# A nanobody against the allophycocyanin alpha chain

The target is the alpha chain of allophycocyanin, a light-harvesting protein of the cyanobacterium Synechocystis sp. The site is built mostly from helices, with a few loop residues, and mixes nonpolar and aromatic side chains with charged ones. All structures and binding effects described here are computed, and none has been measured.

Target sequence: SIVTKSIVNADAEARYLSPGELDRIKAFVTGGAARLRIAETLTGSRETIVKQAGDRLFQKRPDIVSPGGNAYGEEMTATCLRDMDYYLRLVTYGVVSGDVTPIEEIGLVGVREMYRSLGTPIEAVAQSVREMKEVASGLMSSDDAAEASAYFDFVIGKMS

Starting nanobody: QVQLQESGGGLVQPGGSLRLSCAASGYSISDYFMNWVRQAPGEGREWVSGIDGGSGATYYADSVKGRFTIARDNVKNTLYLLMDSLKSDDTAVYYCARIPHPGRFWLRFDYWGQGTQVTVSS

Backbone model:
Amino acid sequence: SIVTKSIVNADAEARYLSPGELDRIKAFVTGGAARLRIAETLTGSRETIVKQAGDRLFQKRPDIVSPGGNAYGEEMTATCLRDMDYYLRLVTYGVVSGDVTPIEEIGLVGVREMYRSLGTPIEAVAQSVREMKEVASGLMSSDDAAEASAYFDFVIGKMS
Amino acid sequence: QVQLQESGGGLVQPGGSLRLSCAASGYSISDYFMNWVRQAPGEGREWVSGIDGGSGATYYADSVKGRFTIARDNVKNTLYLLMDSLKSDDTAVYYCARIPHPGRFWLRFDYWGQGTQVTVSS
């Protein structure tokens, strides 16, 4: 977190936290209510977000739910939705912490190369996260949506 | 309680070989996608190889294809990485990492070992 990073940096120089470091910690604390509200909205609406985003994804990418597609059939479609839920959960970790680092370290290690090696259509994965961003944005204020979008966009960017 | 314990790292000359092991406990590796991930000093983590514990299907990053072999022993509940033709670029801490499945499209590591150091030095 910003707090832990600031302390580690200050201790490495054997110094007290600077006014600039304290200002960044204050901004982080002040933003906590919004981060919690966003995370609560995403968590409470996770089923709606995944279901609606899935429907939108399959409409835009019918190839993945057609014969030969990675989400073809009831079992594989359910798997796709379960995996979308996983990425939504990673986004909530980023939002709560105010930091994309948990998203990257928990869920995005080697993701592009693994998907290429496994033959997973990475553009469809990226689109699934885009659809979750769009559905989620409709469930919150424009200010909250703008903040949440940064975390969704981080995941999307790692898959593009 | 899930635990992953790597071993077999060490110092080796370029062109040499090593075998890494990862002893898993608290679950059956036959139900999971098991992986090796490495991290060189000052670098991000790099996925190396994976094996479907059930089917035995194997997957490799381009940087290690033809040189590394992933294997598992479901009876011993142990994952292996045979590393041949080692290069200085292979110097890293190597982690065993688990991806839950079956049926997952989108990949997530839920448990990691502590890592074992591999150093390839001329």
């Amino acid at each position: 977190s910003i707090v832990t990073k600031s302390i580690v940096n200050a201790d490495a120089e054997a110094r007290y936290l600077s006014p600039g470091e304290l200002d960044r910690i204050k901004a982080f604390v002040t933003g906590g209510a919004a981060r919690l509200r966003i995370a609560e909205t995403l968590t409470g609406s996770r089923e709606t977000i995944v279901k609606q985003a899935g429907d939108r994804l399959f409409q835009k990418r019918p190839d993945i739910v057609s014969p030969g597609g990675n989400a073809y059939g009831e079992e594989m479609t359910a798997t796709c939705l379960r995996d979308m839920d996983y990425y939504l959960r990673l986004v909530t970790y980023g939002v709560v912490s105010g930091d994309v680092t948990p998203i990257e370290e928990i869920g995005l290690v080697g993701v592009r190369e693994m998907y290429r090696s496994l033959g997973t259509p990475i553009e469809a994965v990226a689109q699934s996260v885009r659809e979750m961003k769009e559905v989620a944005s409709g469930l919150m204020s424009s200010d909250d949506a703008a903040e949440a979008s940064a975390y969704f966009d981080f995941v999307i960017g790692k898959m593009s | 309680q899930v635990q992953l314990q790597e071993s077999g790292g060490g110092l080796v000359q370029p062109g040499g070989s090593l075998r890494l092991s990862c002893a898993a406990s608290g679950y059956s590796i036959s139900d999971y996608f098991m992986n090796w991930v490495r991290q060189a000093p000052g670098e991000g983590r790099e996925w190396v190889s994976g094996i479907d514990g059930g089917s035995g299907a194997t997957y490799y990053a381009d940087s290690v294809k033809g040189r590394f072999t992933i294997a598992r022993d479901n009876v011993k509940n142990t994952l292996y990485l045979l590393m041949d033709s080692l290069k200085s670029d292979d110097t890293a801490v190597y982690y065993c990492a688990r991806i839950p499945h079956p049926g997952r499209f989108w990949l997530r590591f839920d448990y990691w070992g502590q890592g074992t150091q591999v150093t390839v030095s001329s």

Numbering is sequential along each chain and follows no antibody scheme. In the starting model, the binder's third hypervariable loop, CDR3, lies against target C80, D83, Y86, M114 and Y115, while its framework and CDR2 meet the stretch from target E113 to L118. Every swap below is in the binder's CDR3, and each variant is compared with the parent sequence, the best design up to that point.

## P102→E and L107→M

With P102→E and L107→M, the variant underperforms in silico, and the parent sequence stands. Binder P102 only grazes target R82, whereas L107 rests against target M114 and Y115. The variant cannot be placed reliably on the target, so contacts do not show which swap is responsible.

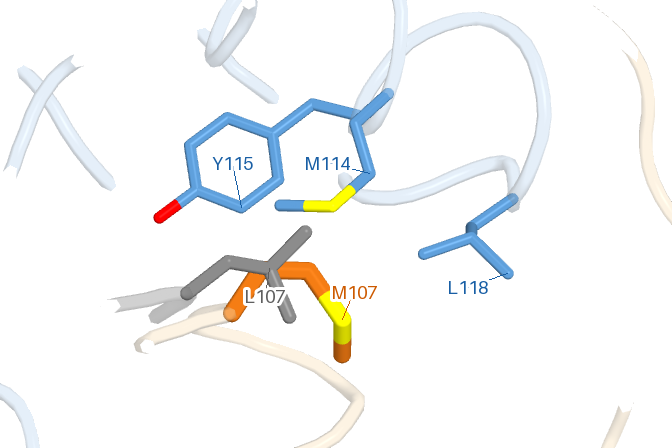
Binder L107→M, with the old side chain in gray, the new one in orange, and target M114, Y115 and L118 in blue. Here and below, any dashes link polar atoms that lie close in one sampled model; the description keeps to bonds found in a majority of the models.

## W106→A

W106→A makes the modelled interaction much stronger, and this variant becomes the parent sequence. The tryptophan touches target D83 and forms a backbone hydrogen bond to it. Alanine keeps both interactions and also reaches target Y86 and Y87, while binder R104 gains contact with target N70, M76 and T79. That a smaller residue touches more of the target suggests the bulky indole keeps the loop from settling into the site.

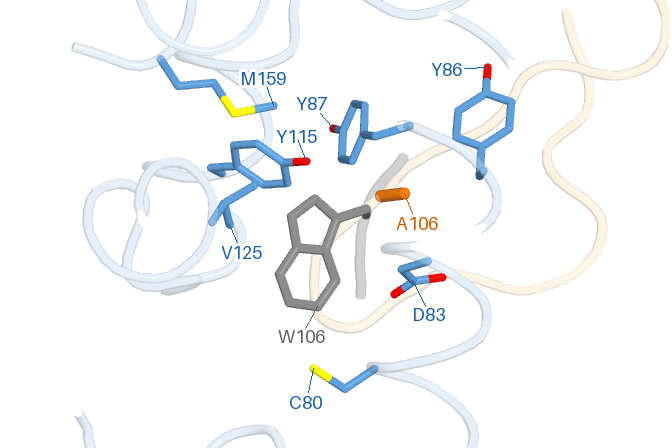
Binder W106→A among target residues including C80, D83, Y86, Y87 and Y115.

## R104→Y and R108→K

Combining R104→Y with R108→K greatly weakens the modelled interaction, and neither is kept. Tyrosine still touches target N70, M76 and T79 but lacks the backbone hydrogen bond from position 104 to target D83. Lysine, like the arginine it replaces, lies on target Y86 and holds a positive charge near target R89. Binder A106 also loses target Y87. A less well seated loop is a plausible cause, though the swaps cannot be judged separately.

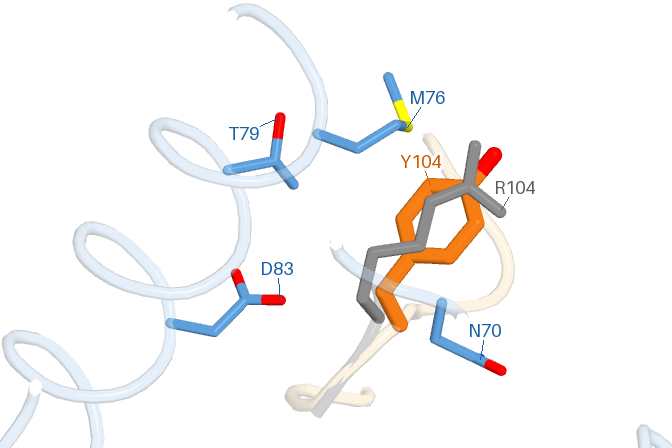
Binder R104→Y beside target N70, M76, T79 and D83.

## R104→F

On its own, R104→F underperforms in silico and is set aside. Phenylalanine retains target N70 and the backbone bond to D83, but trades target M76 and T79 for I64, A71, C80 and P121. Further along, binder A106 loses target Y87 and binder L107 loses target L118. The rigid ring seems to find its new partners at its neighbours' expense.

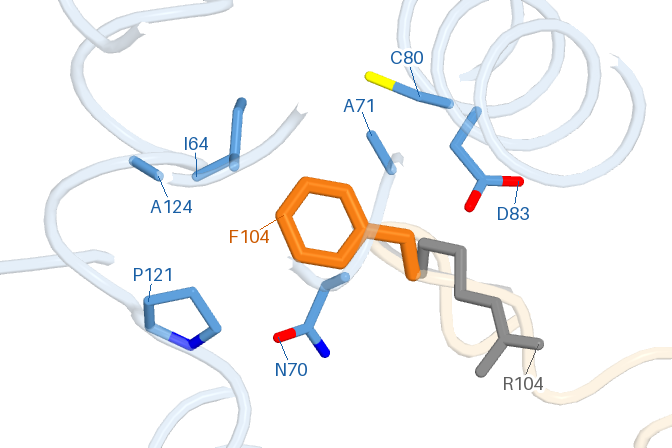
Binder R104→F with target residues including I64, N70, A71, C80 and P121.

## A106→R and R108→W

The variant carrying A106→R and R108→W underperforms by a wide margin in silico, leaving the parent sequence in place. In the parent, binder A106 fits against target D83, Y86 and Y87, and binder R108 also leans on Y86. No dependable binding geometry emerges for the variant. Crowding around Y86 is possible, but there are no contacts to confirm it.

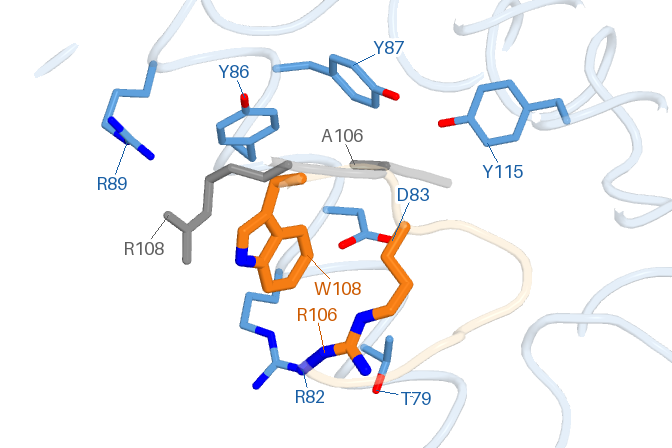
Binder A106→R and R108→W near target residues including D83, Y86, Y87 and R89.

## R104→M and L107→F

After R104→M and L107→F, the modelled interaction gets stronger, and both enter the parent sequence. Methionine keeps target N70, T79 and the backbone bond to D83, exchanges target M76 for C80, and adds a backbone bond to N70. Phenylalanine covers the same target residues as leucine: M114, Y115 and L118. Binder Y60 also makes a backbone bond to target S117.

A flexible, uncharged chain may fit well at 104, and a broader ring may better fill the nonpolar patch at 107. Either or both could account for the gain.

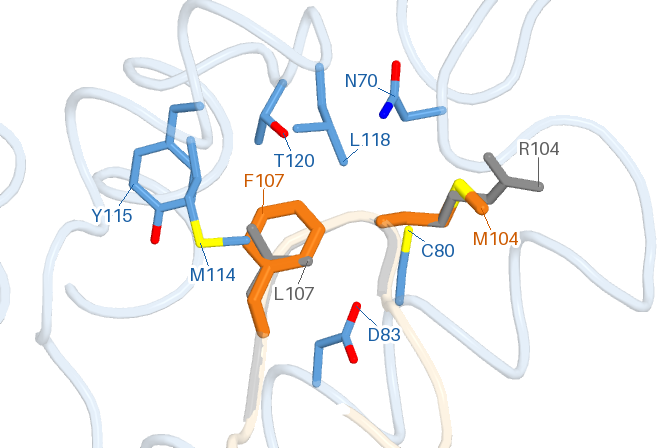
Binder R104→M and L107→F with target residues including N70, C80, D83, M114, Y115 and L118.

## H101→Y and F105→R

H101→Y together with F105→R leaves the modelled interaction far weaker, so the pair is dropped. In the parent, binder H101 makes a backbone bond to target R82. Binder F105 nestles among target L57, C80, D83, V125 and S128, with backbone bonds to D83, Y87 and Y115. The variant has no trustworthy placement, so the cause is uncertain, although putting a charge in the ring's largely nonpolar surroundings would probably be costly.

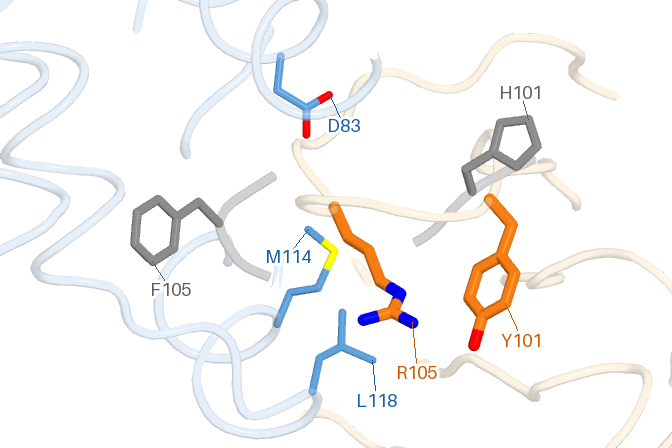
Binder F105→R and H101→Y, with the old binder laid onto the new pose, near target D83, M114 and L118.

## G103→H

The single swap G103→H underperforms in silico, and glycine stays. Glycine only brushes target T79, R82 and D83, while histidine presses against T79 and D83. Binder F33 and V37 gain contacts too, but binder H101 loses its backbone bond to target R82 and binder M104 loses target T79. A side chain here appears to disturb the adjoining loop residues.

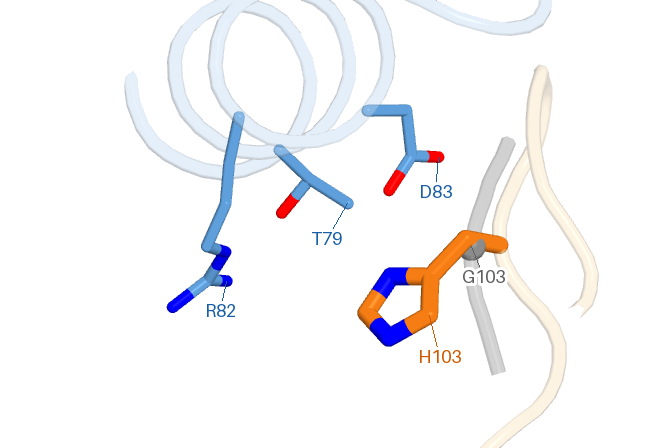
Binder G103→H next to target T79, R82 and D83.

## A106→W and R108→V

With A106→W and R108→V, the modelled interaction gets much weaker, and the parent sequence is unchanged. Tryptophan keeps alanine's contacts and extends to target L90, G107 and L108. Valine stays on target Y86 and removes the like charge near target R89. Both changes look attractive locally, yet binder M104 loses target T79, C80 and its backbone bond to D83. This fits the idea that bulk at 106 displaces the loop, although valine may contribute.

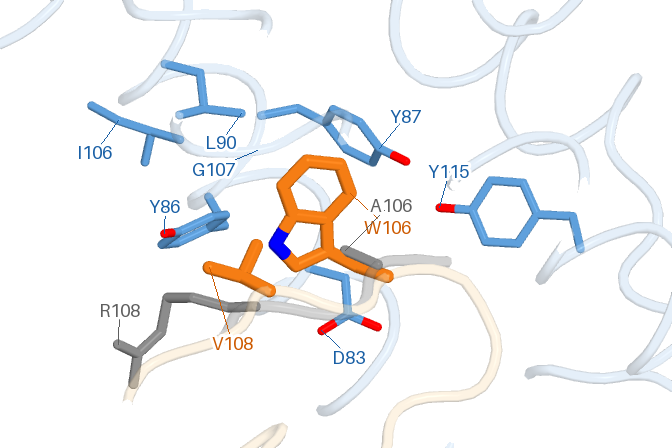
Binder A106→W and R108→V with target residues including D83, Y86, Y87 and L90.

## M104→Y and A106→F

Pairing M104→Y with A106→F gives a variant that underperforms badly in silico and is discarded. Tyrosine shifts toward target I64, P121 and A124, giving up the backbone bonds to target N70 and D83. Phenylalanine holds on to D83 but leaves target Y86 and Y87 for T79, and binder F105 loses its backbone bond to Y87. The added rings apparently pull the loop away from its hydrogen-bonding partners.

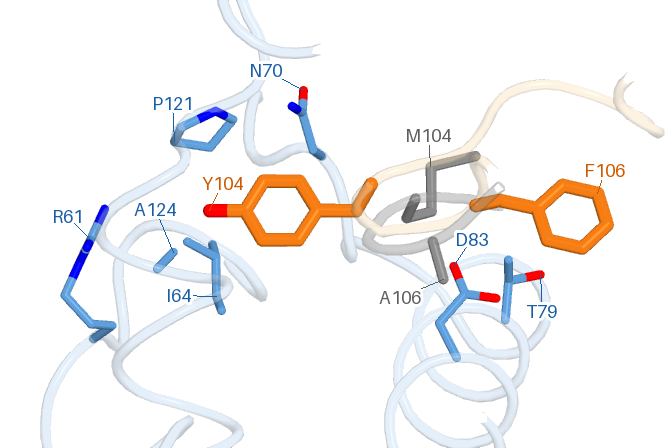
Binder M104→Y and A106→F with target residues including I64, N70, T79, D83 and P121.

## F105→Y and F107→G

F105→Y and F107→G sharply weaken the modelled interaction and are not carried forward. Tyrosine adds hydrogen bonds to target S128 and the backbone of A124 and V125, but loses target L57 and the backbone bond to D83. Glycine makes a backbone bond to target Y115 but has no side chain to cover M114, Y115 and L118. The new polar bonds probably fail to repay the lost nonpolar packing.

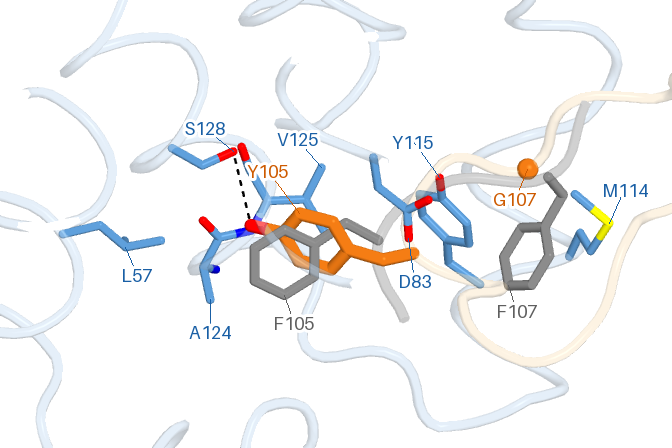
Binder F105→Y and F107→G with target L57, D83, M114, Y115, A124, V125 and S128.

## G103→K

G103→K underperforms heavily in silico, so the parent sequence is retained. The lysine finds no firm partner and merely skims target N70 and M76, away from glycine's neighbours. Binder M104 loses its packing against N70, and, as with histidine at 103, the backbone bond from binder H101 to target R82 disappears. Both results suggest that the loop relies on glycine's small size or backbone freedom.

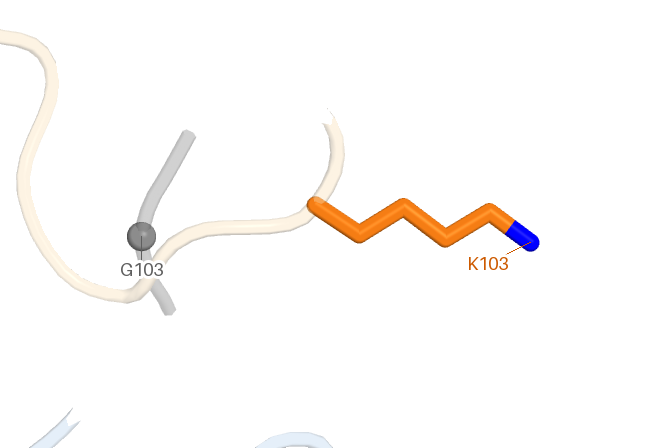
Binder G103→K, with the old binder laid onto the new pose and no target residue close enough to draw.

## H101→K and A106→K

Introducing H101→K and A106→K makes the modelled interaction far weaker, and neither swap is adopted. Binder K101 preserves the backbone bond to target R82. Binder K106, however, abandons target D83, Y86 and Y87 and touches target L118 instead, forming no salt bridge with the acidic D83. The contacts point to position 106 as the likelier cause, without isolating it.

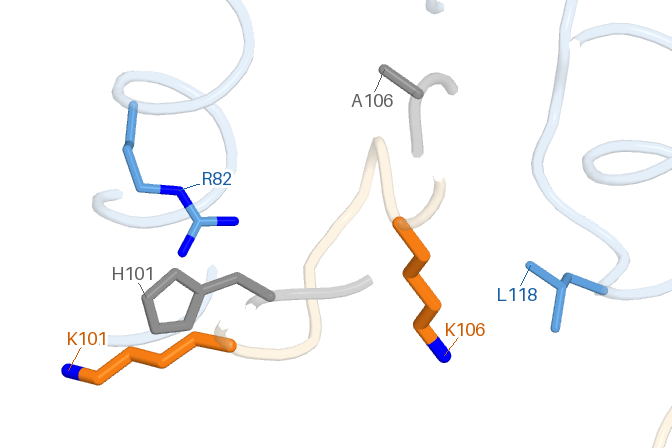
Binder A106→K and H101→K, with the old binder laid onto the new pose, near target R82 and L118.

## H101→D and P102→M

The variant with H101→D and P102→M slightly outperforms the parent sequence in silico and replaces it. Aspartate gives up the backbone bond to target R82 and has no lasting target contact. Methionine reaches target L118, whereas proline only grazes R82. Extra nonpolar contact may explain the edge, but the margin is small and the swaps come together.

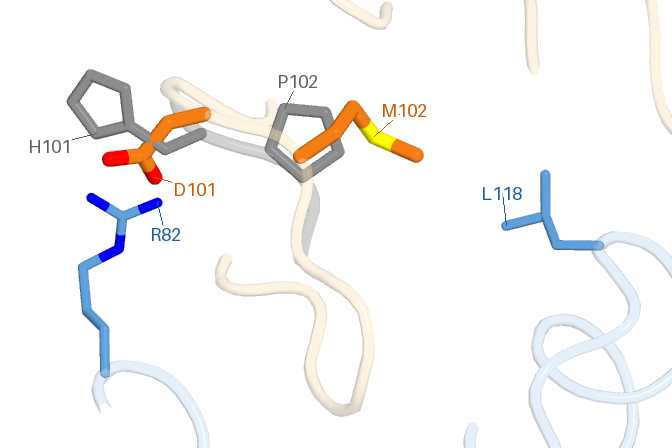
Binder P102→M and H101→D with target R82 and L118.

## The resulting design

The best design carries H101→D, P102→M, R104→M, W106→A and L107→F. It far outperforms the starting nanobody in silico, and its interface is predicted with confidence.

Final sequence: QVQLQESGGGLVQPGGSLRLSCAASGYSISDYFMNWVRQAPGEGREWVSGIDGGSGATYYADSVKGRFTIARDNVKNTLYLLMDSLKSDDTAVYYCARIPDMGMFAFRFDYWGQGTQVTVSS

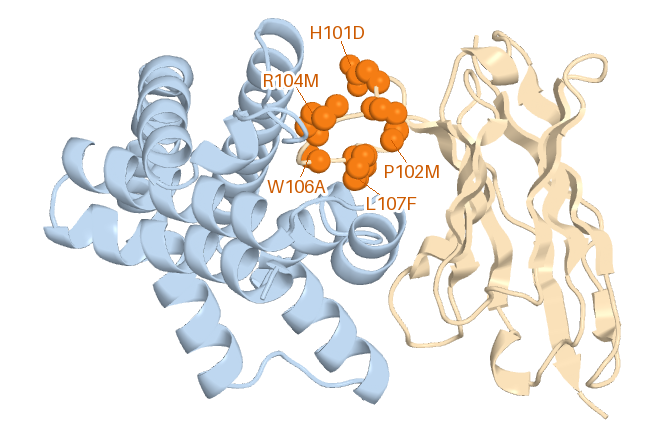
The whole final complex, with the target in pale blue, the binder in pale orange and the side chains that differ from the start as orange spheres.

## What this target wants from a binder

The predictions favor an interface carried by binder positions 104 to 107, with backbone hydrogen bonds from 104, 105 and 106 converging on target D83. They favor phenylalanine at 105 against target L57, C80 and V125, and a sizeable nonpolar residue at 107 over target M114, Y115 and L118. Small residues matter as well: alanine at 106 and glycine at 103 are both supported by single swaps. At 104, a flexible chain is preferred to an aromatic ring, although methionine there, like M102 and D101, is supported only by paired swaps.

Outside CDR3, binder F33, W47, Y59 and Y60 cover the target's E113 to L118 stretch, and binder D62 forms a salt bridge with target R116. No variant tests these positions.

The predictions argue against bulk at 103 or 106, rings at 104 and, less directly, a charge at 105 or loss of the side chain at 107. New contacts at one position tend not to help when they cost the rest of the loop its packing and backbone bonds.